# Nanobody swaps against the sulfurtransferase TusB

Target, TusB from Gammaproteobacteria: MILHTVNKPPSHAALSDCLAVMASDDLMLLIEDGVYCLHEVSGDSRVHVLTPDLEARGLWDRLPAELTAVDYAGFVGLCTRVNKIKTWA

Starting nanobody (numbered sequentially, as is the target): QVQLVESGGGLVRTGGSLRLSCAASGSVLSSNRVKWYRQAPGLQREWIATIAKDGKTEYASSVEGRFTGSRENEETVYLYLNNLEPEDTAVYYCEVLVRSTATDYWGQGTQVTVSS

Predicted complex (target, then binder):
């Protein structure tokens, strides 16, 4: 199980590259500018969004109903559930 | 210190119904969207419903038409579970995303068990 972090907006290849290699039991966390990808991945239950980055970019009210958000404590929790963390920048 | 308390779980037969409650003091629930999740043994936690501040609701396809979320008052939100099936057996959680601190809070959960 790998936690994939994406910190680039949808105009960057990071999201599409990540999705191409993610296993079905992997997790994704959108951080920093990666939170702008929220519409592209809203239906994917593997995907999470970091709440401070969501609020900082004015996207709080744009969070899709099904997309799970986590705070920093939740981010640490995700890190403890996985064998590896891979960054897509 | 936000504390969410779920209640209303229990044992019910296939085809039965339950009403789950999510409670918190103050305006935490009324000021923020509230989400319901469930986790069956050995599975990942599954989003099932979102209740917006204005009371509008959205549901996962697995429960749409059978489950109904509603706001009761400033401190209580309900999830009505109808036409329950054994696959609905899980611990049910409410979650609130608090905008002012960019923090999410979870309850300890309430067990729902559906027997044949």
């Amino acid at each position: 199980m790998i936690l994939h972090t994406v910190n680039k907006p949808p105009s960057h290849a990071a999201l599409s590259d990540c999705l191409a290699v993610m296993a079905s039991d992997d997790l994704m966390l959108l951080i920093e500018d990666g939170v702008y990808c929220l519409h592209e991945v809203s239906g994917d239950s593997r995907v999470h969004v970091l709440t401070p980055d969501l609020e900082a970019r004015g996207l709080w009210d744009r969070l899709p109903a099904e997309l799970t958000a986590v705070d920093y404590a939740g981010f640490v929790g995700l890190c403890t559930r996985v064998n590896k963390i891979k960054t897509w920048a | 210190q936000v504390q969410l308390v779920e209640s209303g779980g229990g044992l019910v037969r296939t085809g039965g119904s339950l009403r789950l409650s999510c409670a918190a003091s103050g305006s935490v629930l009324s000021s923020n969207r509230v989400k319901w999740y469930r986790q069956a043994p050995g599975l990942q936690r599954e989003w099932i419903a979102t209740i917006a501040k204005d009371g509008k609701t959205e549901y996962a396809s697995s429960v749409e038409g059978r489950f109904t979320g509603s706001r009761e008052n400033e401190e209580t939100v309900y999830l009505y579970l109808n036409n329950l099936e054994p696959e609905d057996t899980a611990v049910y959680y409410c979650e609130v995303l608090v905008r002012s601190t960019a923090t999410d809070y979870w309850g300890q959960g309430t067990q729902v068990t559906v027997s044949s």

All structures and outcomes here are computational predictions, untested by experiment.

## 1. K35V

The first swap replaced the nanobody's K35, in CDR1, which hydrogen-bonded to the backbone of target A65 and L67. Predicted affinity decreased sharply, and the starting design remained the parent. The variant could not be placed reliably on TusB, probably because valine lacks lysine's reach and its ability to donate hydrogen bonds.

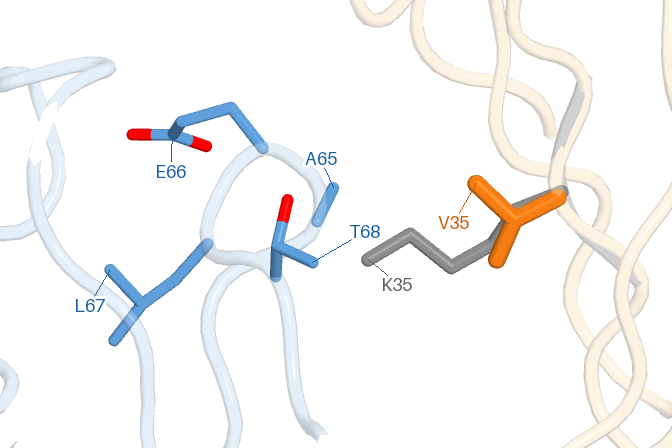
K35V overlaid on the parent's pose, with the old side chain gray, the new one orange and target A65 to T68 blue. In every panel, a dashed line is a polar contact in that particular model; the text follows the consensus of the predictions, so the two can differ.

## 2. E95I/L97F

In CDR3, E95 grazed target A69, while L97 rested against target W60 and A69. The pair was computed to be highly unfavorable. No dependable binding mode emerged; the bulkier ring or the lost charge could have been responsible.

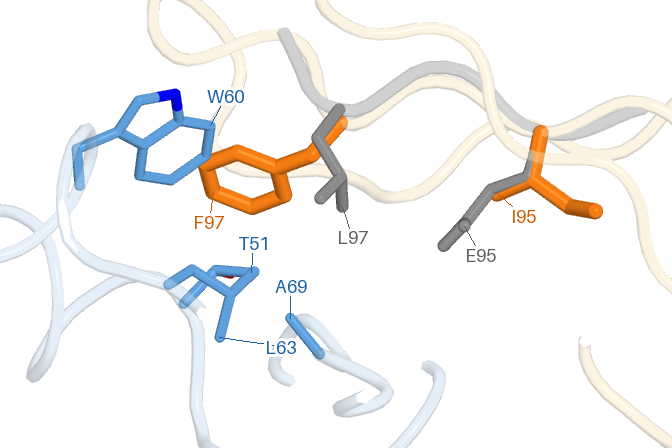
E95I/L97F overlaid on the parent's pose, near target W60 and A69.

## 3. K35R/L97I/R99K

These conservative swaps replaced the backbone-binding K35, the hydrophobic L97 and CDR3's R99, which lay against target W60 and formed salt bridges with target E55 and D61. Predicted binding was much weaker. The variant's placement was uncertain, suggesting that preserving charge and hydrophobicity was insufficient when shapes changed.

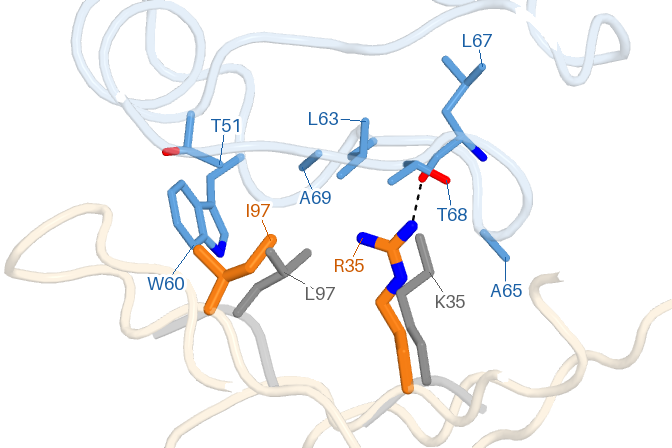
K35R and L97I near target W60, A65, L67 and A69.

## 4. R99T/T103P/D104S

Besides the salt-bridging R99, this step changed T103, which brushed target T51, W60 and D71, and D104, which hydrogen-bonded to target D71 despite their like charges. The variant was expected to be a far weaker binder. Its position was unresolved, with lost salt bridges and a proline-constrained loop both plausible causes.

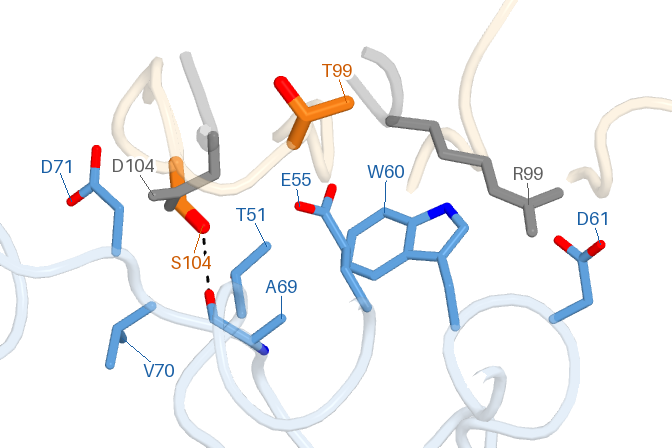
R99T and D104S near target E55, W60, D61 and D71.

## 5. T50E/R99K/A102K

T50, in CDR2, hydrogen-bonded to the backbone of target A65, R99 paired with target E55 and D61, and A102, in CDR3, bonded through its backbone to target T51. Predicted affinity decreased. No reliable complex was obtained, so the loss could not be traced to one swap.

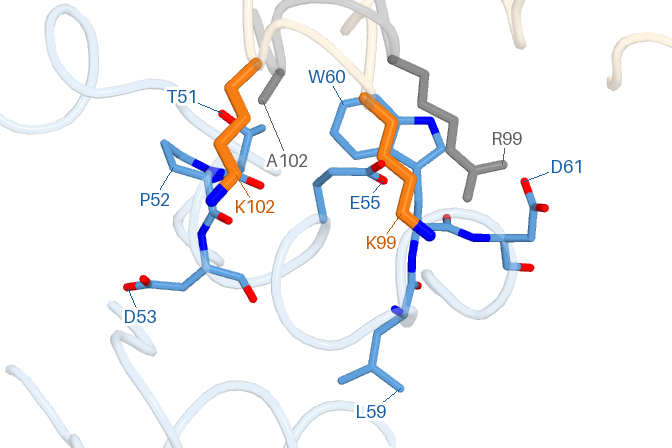
R99K and A102K overlaid on the parent's pose, near target T51, E55 and D61.

## 6. R99T/S100Y

R99, which spanned target E55, W60 and D61, was swapped along with S100, which had no consistent partner. Predicted binding weakened greatly. The nanobody found no well-defined position, and tyrosine apparently could not make up for the missing arginine.

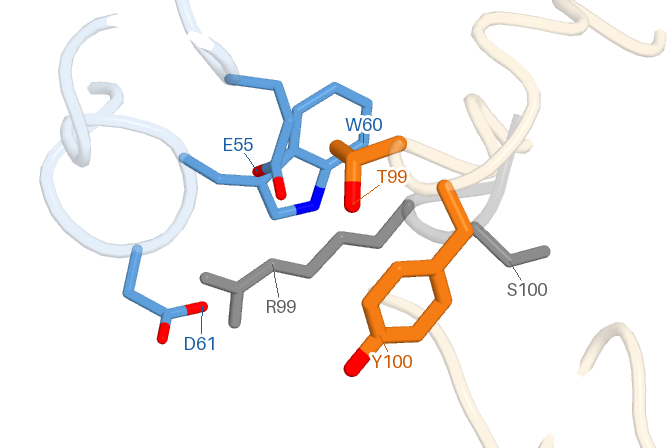
R99T/S100Y overlaid on the parent's pose, near target E55, W60 and D61.

## 7. R99T

Here the salt-bridging R99 was replaced alone. The swap was computed to be strongly unfavorable. This one change sufficed to leave the binding mode uncertain, probably because short, neutral threonine can neither pair with the two acids nor cover target W60.

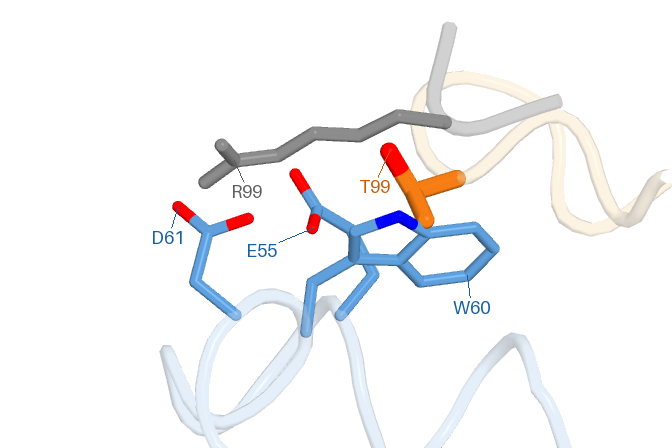
R99T overlaid on the parent's pose, near target E55, W60 and D61.

## 8. E95V/L97V

Valines replaced E95, at the edge of target A69, and L97, which touched target W60 and A69. Predicted affinity decreased steeply. There was no trustworthy structure to inspect, but reduced hydrophobic reach at position 97 may have contributed in this parent.

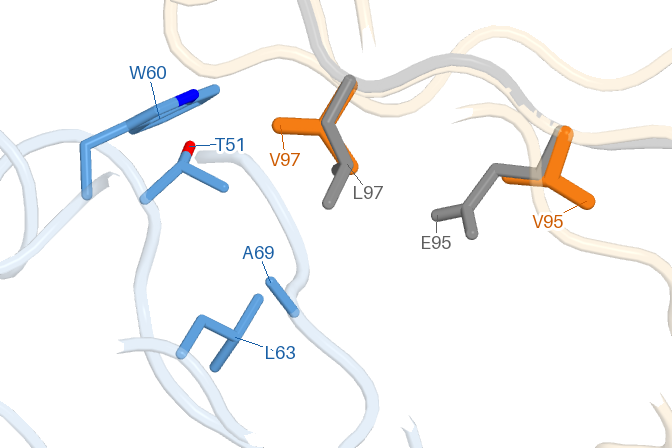
E95V/L97V overlaid on the parent's pose, near target W60 and A69.

## 9. R99T/A102G

This step removed R99's charged group and the methyl of A102, which sat against target T51. A much weaker binder was predicted. Placement was again unreliable, and since R99T alone had done similar damage, glycine's effect remained unknown.

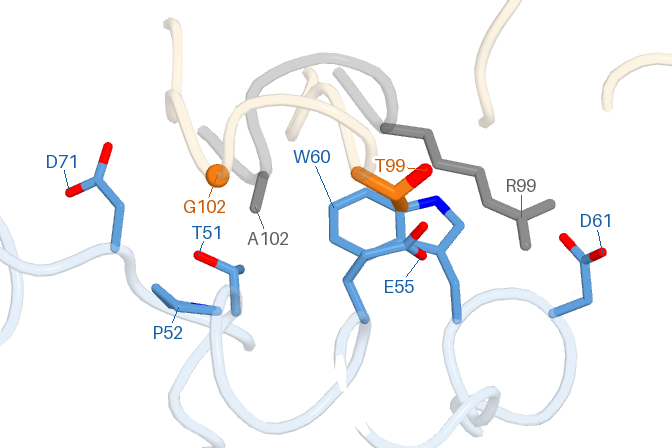
R99T/A102G overlaid on the parent's pose, near target T51, E55, W60 and D61.

## 10. K35R/L97I

K35 held the target backbone at A65 and L67, and L97 met target W60 and A69. With both swapped, predicted binding was far weaker, leaving the starting design still the parent. No clear binding mode remained even with R99 intact, suggesting a poor fit for arginine's larger head, isoleucine's branching, or both.

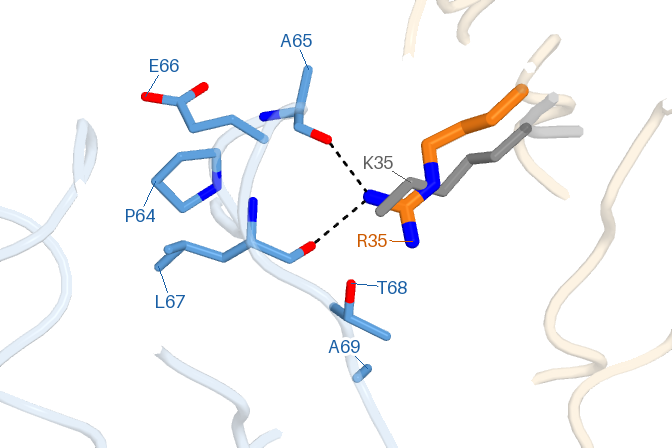
K35R beside target residues P64 to A69.

## 11. T50H/T103R

T50 hydrogen-bonded to target A65, whereas T103 only skimmed target T51, W60 and D71. Predicted affinity increased, and this variant became the parent.

H50 stayed against target A65 without the hydrogen bond, and R103 formed a salt bridge with target D71. Framework Q44 gained a hydrogen bond to target R81, while A102 lost its packing against target T51 and D104 its backbone's bond to target D71. The new charge pair may explain the gain, although neither swap was tested alone.

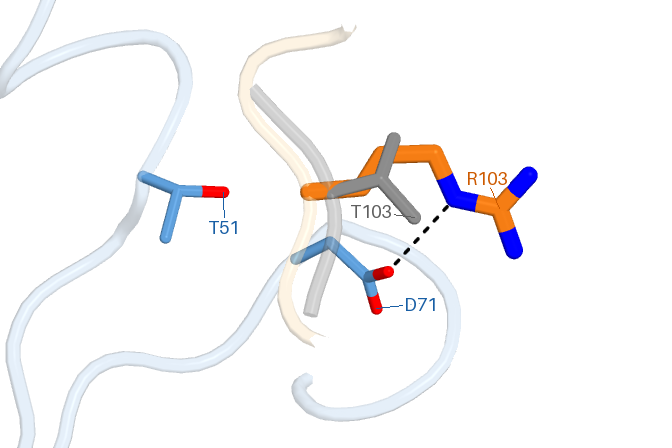
T103R near target T51 and D71.

## 12. K35Y/L97F/V98I

In the new parent, K35 still bonded to the target backbone, L97 leaned on target W60, and V98 lightly touched the same ring. The three swaps were computed to be very unfavorable. The complex was poorly defined; two added aromatic rings may have crowded the interface while removing lysine's bonds.

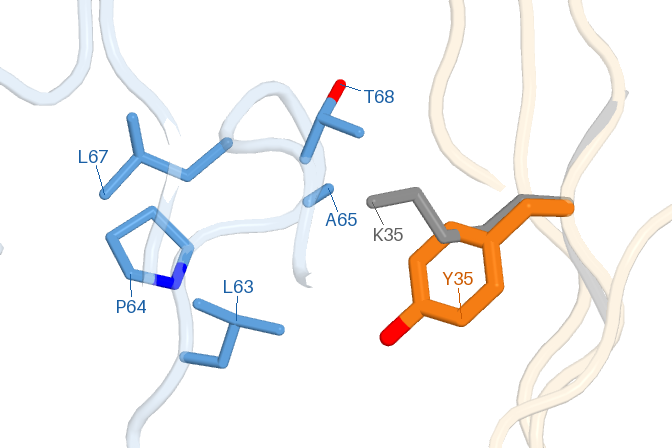
K35Y overlaid on the parent's pose, near target A65 and L67.

## 13. L97V

L97, lying against target W60, was shortened by one carbon. Predicted affinity showed a large decrease. The variant had no dependable placement, suggesting that this parent needed leucine's reach toward the tryptophan.

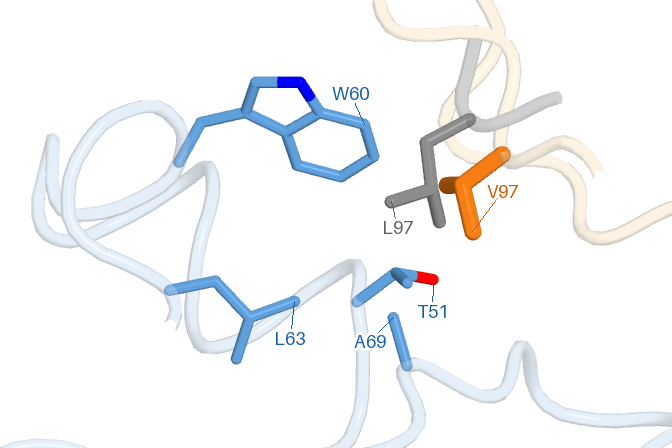
L97V near target W60, L63 and A69.

## 14. L97Y

The same leucine beside target W60 became tyrosine. This variant was expected to bind much more weakly. Its binding mode was uncertain too. Together with the phenylalanine variants, this suggested that the site has little room for an aromatic ring.

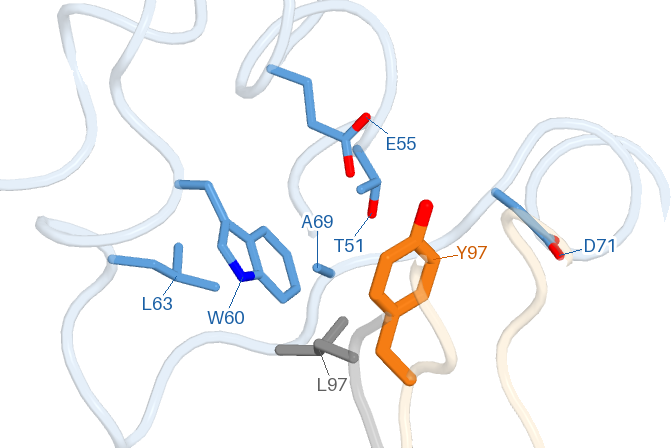
L97Y near target T51, W60 and A69.

## 15. A102T/D104Y

A102 made a backbone hydrogen bond to target T51, while D104 touched target V70 and bonded to the backbone of the like-charged target D71. Predicted binding was weaker, so the parent was kept.

T102 retained its bond and added contacts with target P52, E55 and W60, and Y104 lay along target A69 to D71. However, framework Y37 lost its hydrogen bond and packing with target T68. Accommodating the larger residues may have shifted the nanobody at that contact's expense.

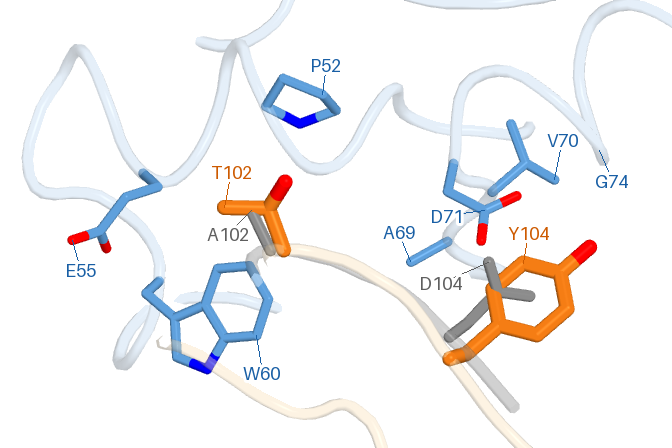
A102T/D104Y near target P52, E55, W60 and A69 to D71.

## 16. D104V

D104, whose acid sat close to that of target D71, was now swapped alone. Predicted affinity increased greatly, and D104V was carried forward.

V104 nestled against target V70 and D71 and bonded to the latter through its backbone. A102 gained packing against target T51 and P52, although Q44 lost its bond to target R81 and R103 its packing against target D71. Replacing charge repulsion with a compact hydrophobic contact probably outweighed those losses.

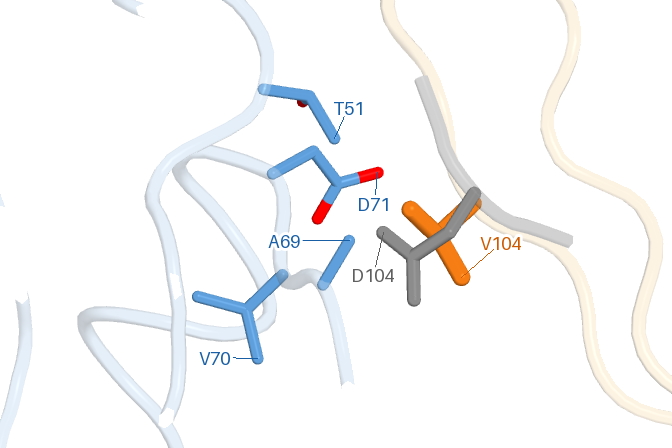
D104V near target A69, V70 and D71.

## 17. K35V

K35, still bonded to the backbone of target A65 and L67, was changed to valine in the updated parent. The swap was computed to be unfavorable and was dropped. V35 made no lasting contact with the target. The penalty was smaller than in step 1, perhaps because the rest of the interface now held better.

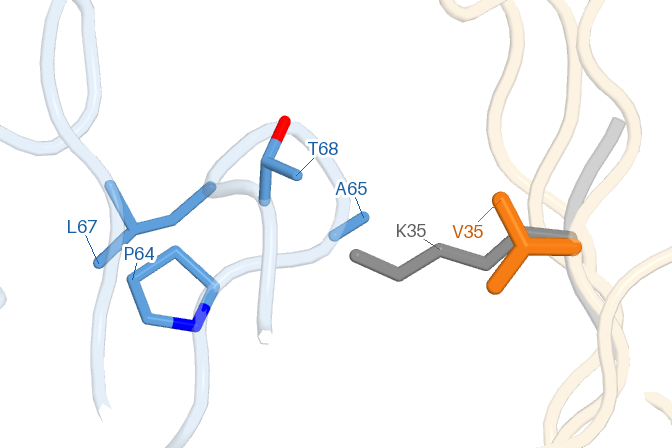
K35V near target P64, A65, L67 and T68.

## 18. S31T/L97V/A102L

S31, in CDR1, had no regular partner, L97 touched target W60, and A102 contacted target T51 and P52. The variant was expected to be a stronger binder and became the parent.

T31 still had no partner, and V97 met target W60 and A69. L102 kept the backbone bond to target T51 and spread across target P52, E55 and W60. V104 gained contact with target A69, while R33 and W47 lost hydrogen bonds to the backbone of target L63 and A65, respectively. L97V had been very costly in step 13, so context evidently mattered. The longer L102 may have compensated by covering target W60, though no variant isolated that effect.

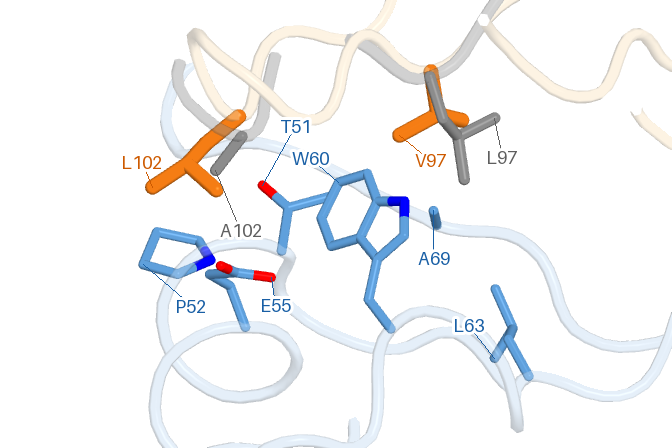
L97V and A102L near target P52, E55, W60 and A69.

## 19. V97L/R103S/V104L

V97 contacted target W60 and A69, R103 by now only grazed target D71, and V104 lay along target A69 to D71. Predicted affinity decreased sharply, and the parent stayed. The new residues made essentially the same contacts, and R33 even gained a salt bridge with target D61, so the contacts did not explain the loss.

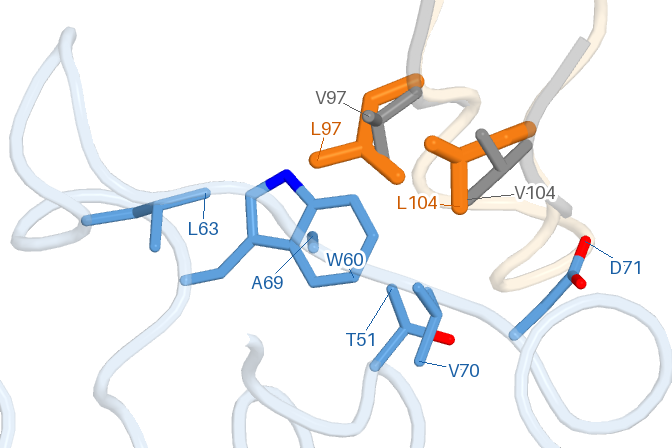
V97L and V104L near target W60 and A69 to D71.

## What TusB wants from a binder

The best design came from step 18 and carried S31T/T50H/L97V/A102L/T103R/D104V. Its interface was modelled with confidence, and its predicted binding was far stronger than the starting design's.

Its sequence: QVQLVESGGGLVRTGGSLRLSCAASGSVLSTNRVKWYRQAPGLQREWIAHIAKDGKTEYASSVEGRFTGSRENEETVYLYLNNLEPEDTAVYYCEVVVRSTLRVYWGQGTQVTVSS

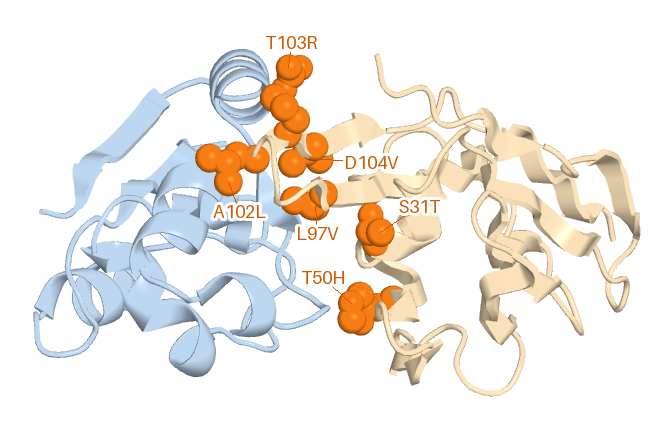
The whole final complex, with TusB pale blue, the nanobody pale orange and the side chains changed from the start as orange spheres.

The predictions favored two long, positive side chains on the binder: K35 for the target backbone at A65 and L67, and R99 for target E55, W60 and D61. Around them they favored aliphatic residues, with V97 and L102 sharing target W60 and a compact, neutral V104 along target A69 to D71. H50 and R103 were favorable as a pair. R33, Y37 and W47 supplied further contacts, with target W60, T68 and A65 to E66 respectively, but were never varied.

The predictions argued against replacing K35 or R99, placing an aromatic ring at 97, or leaving an acid at 104 beside target D71. Larger residues at 104 appeared only in unfavorable combinations, and valine at 97 was tolerated only in the design that also carried T31, L102 and V104.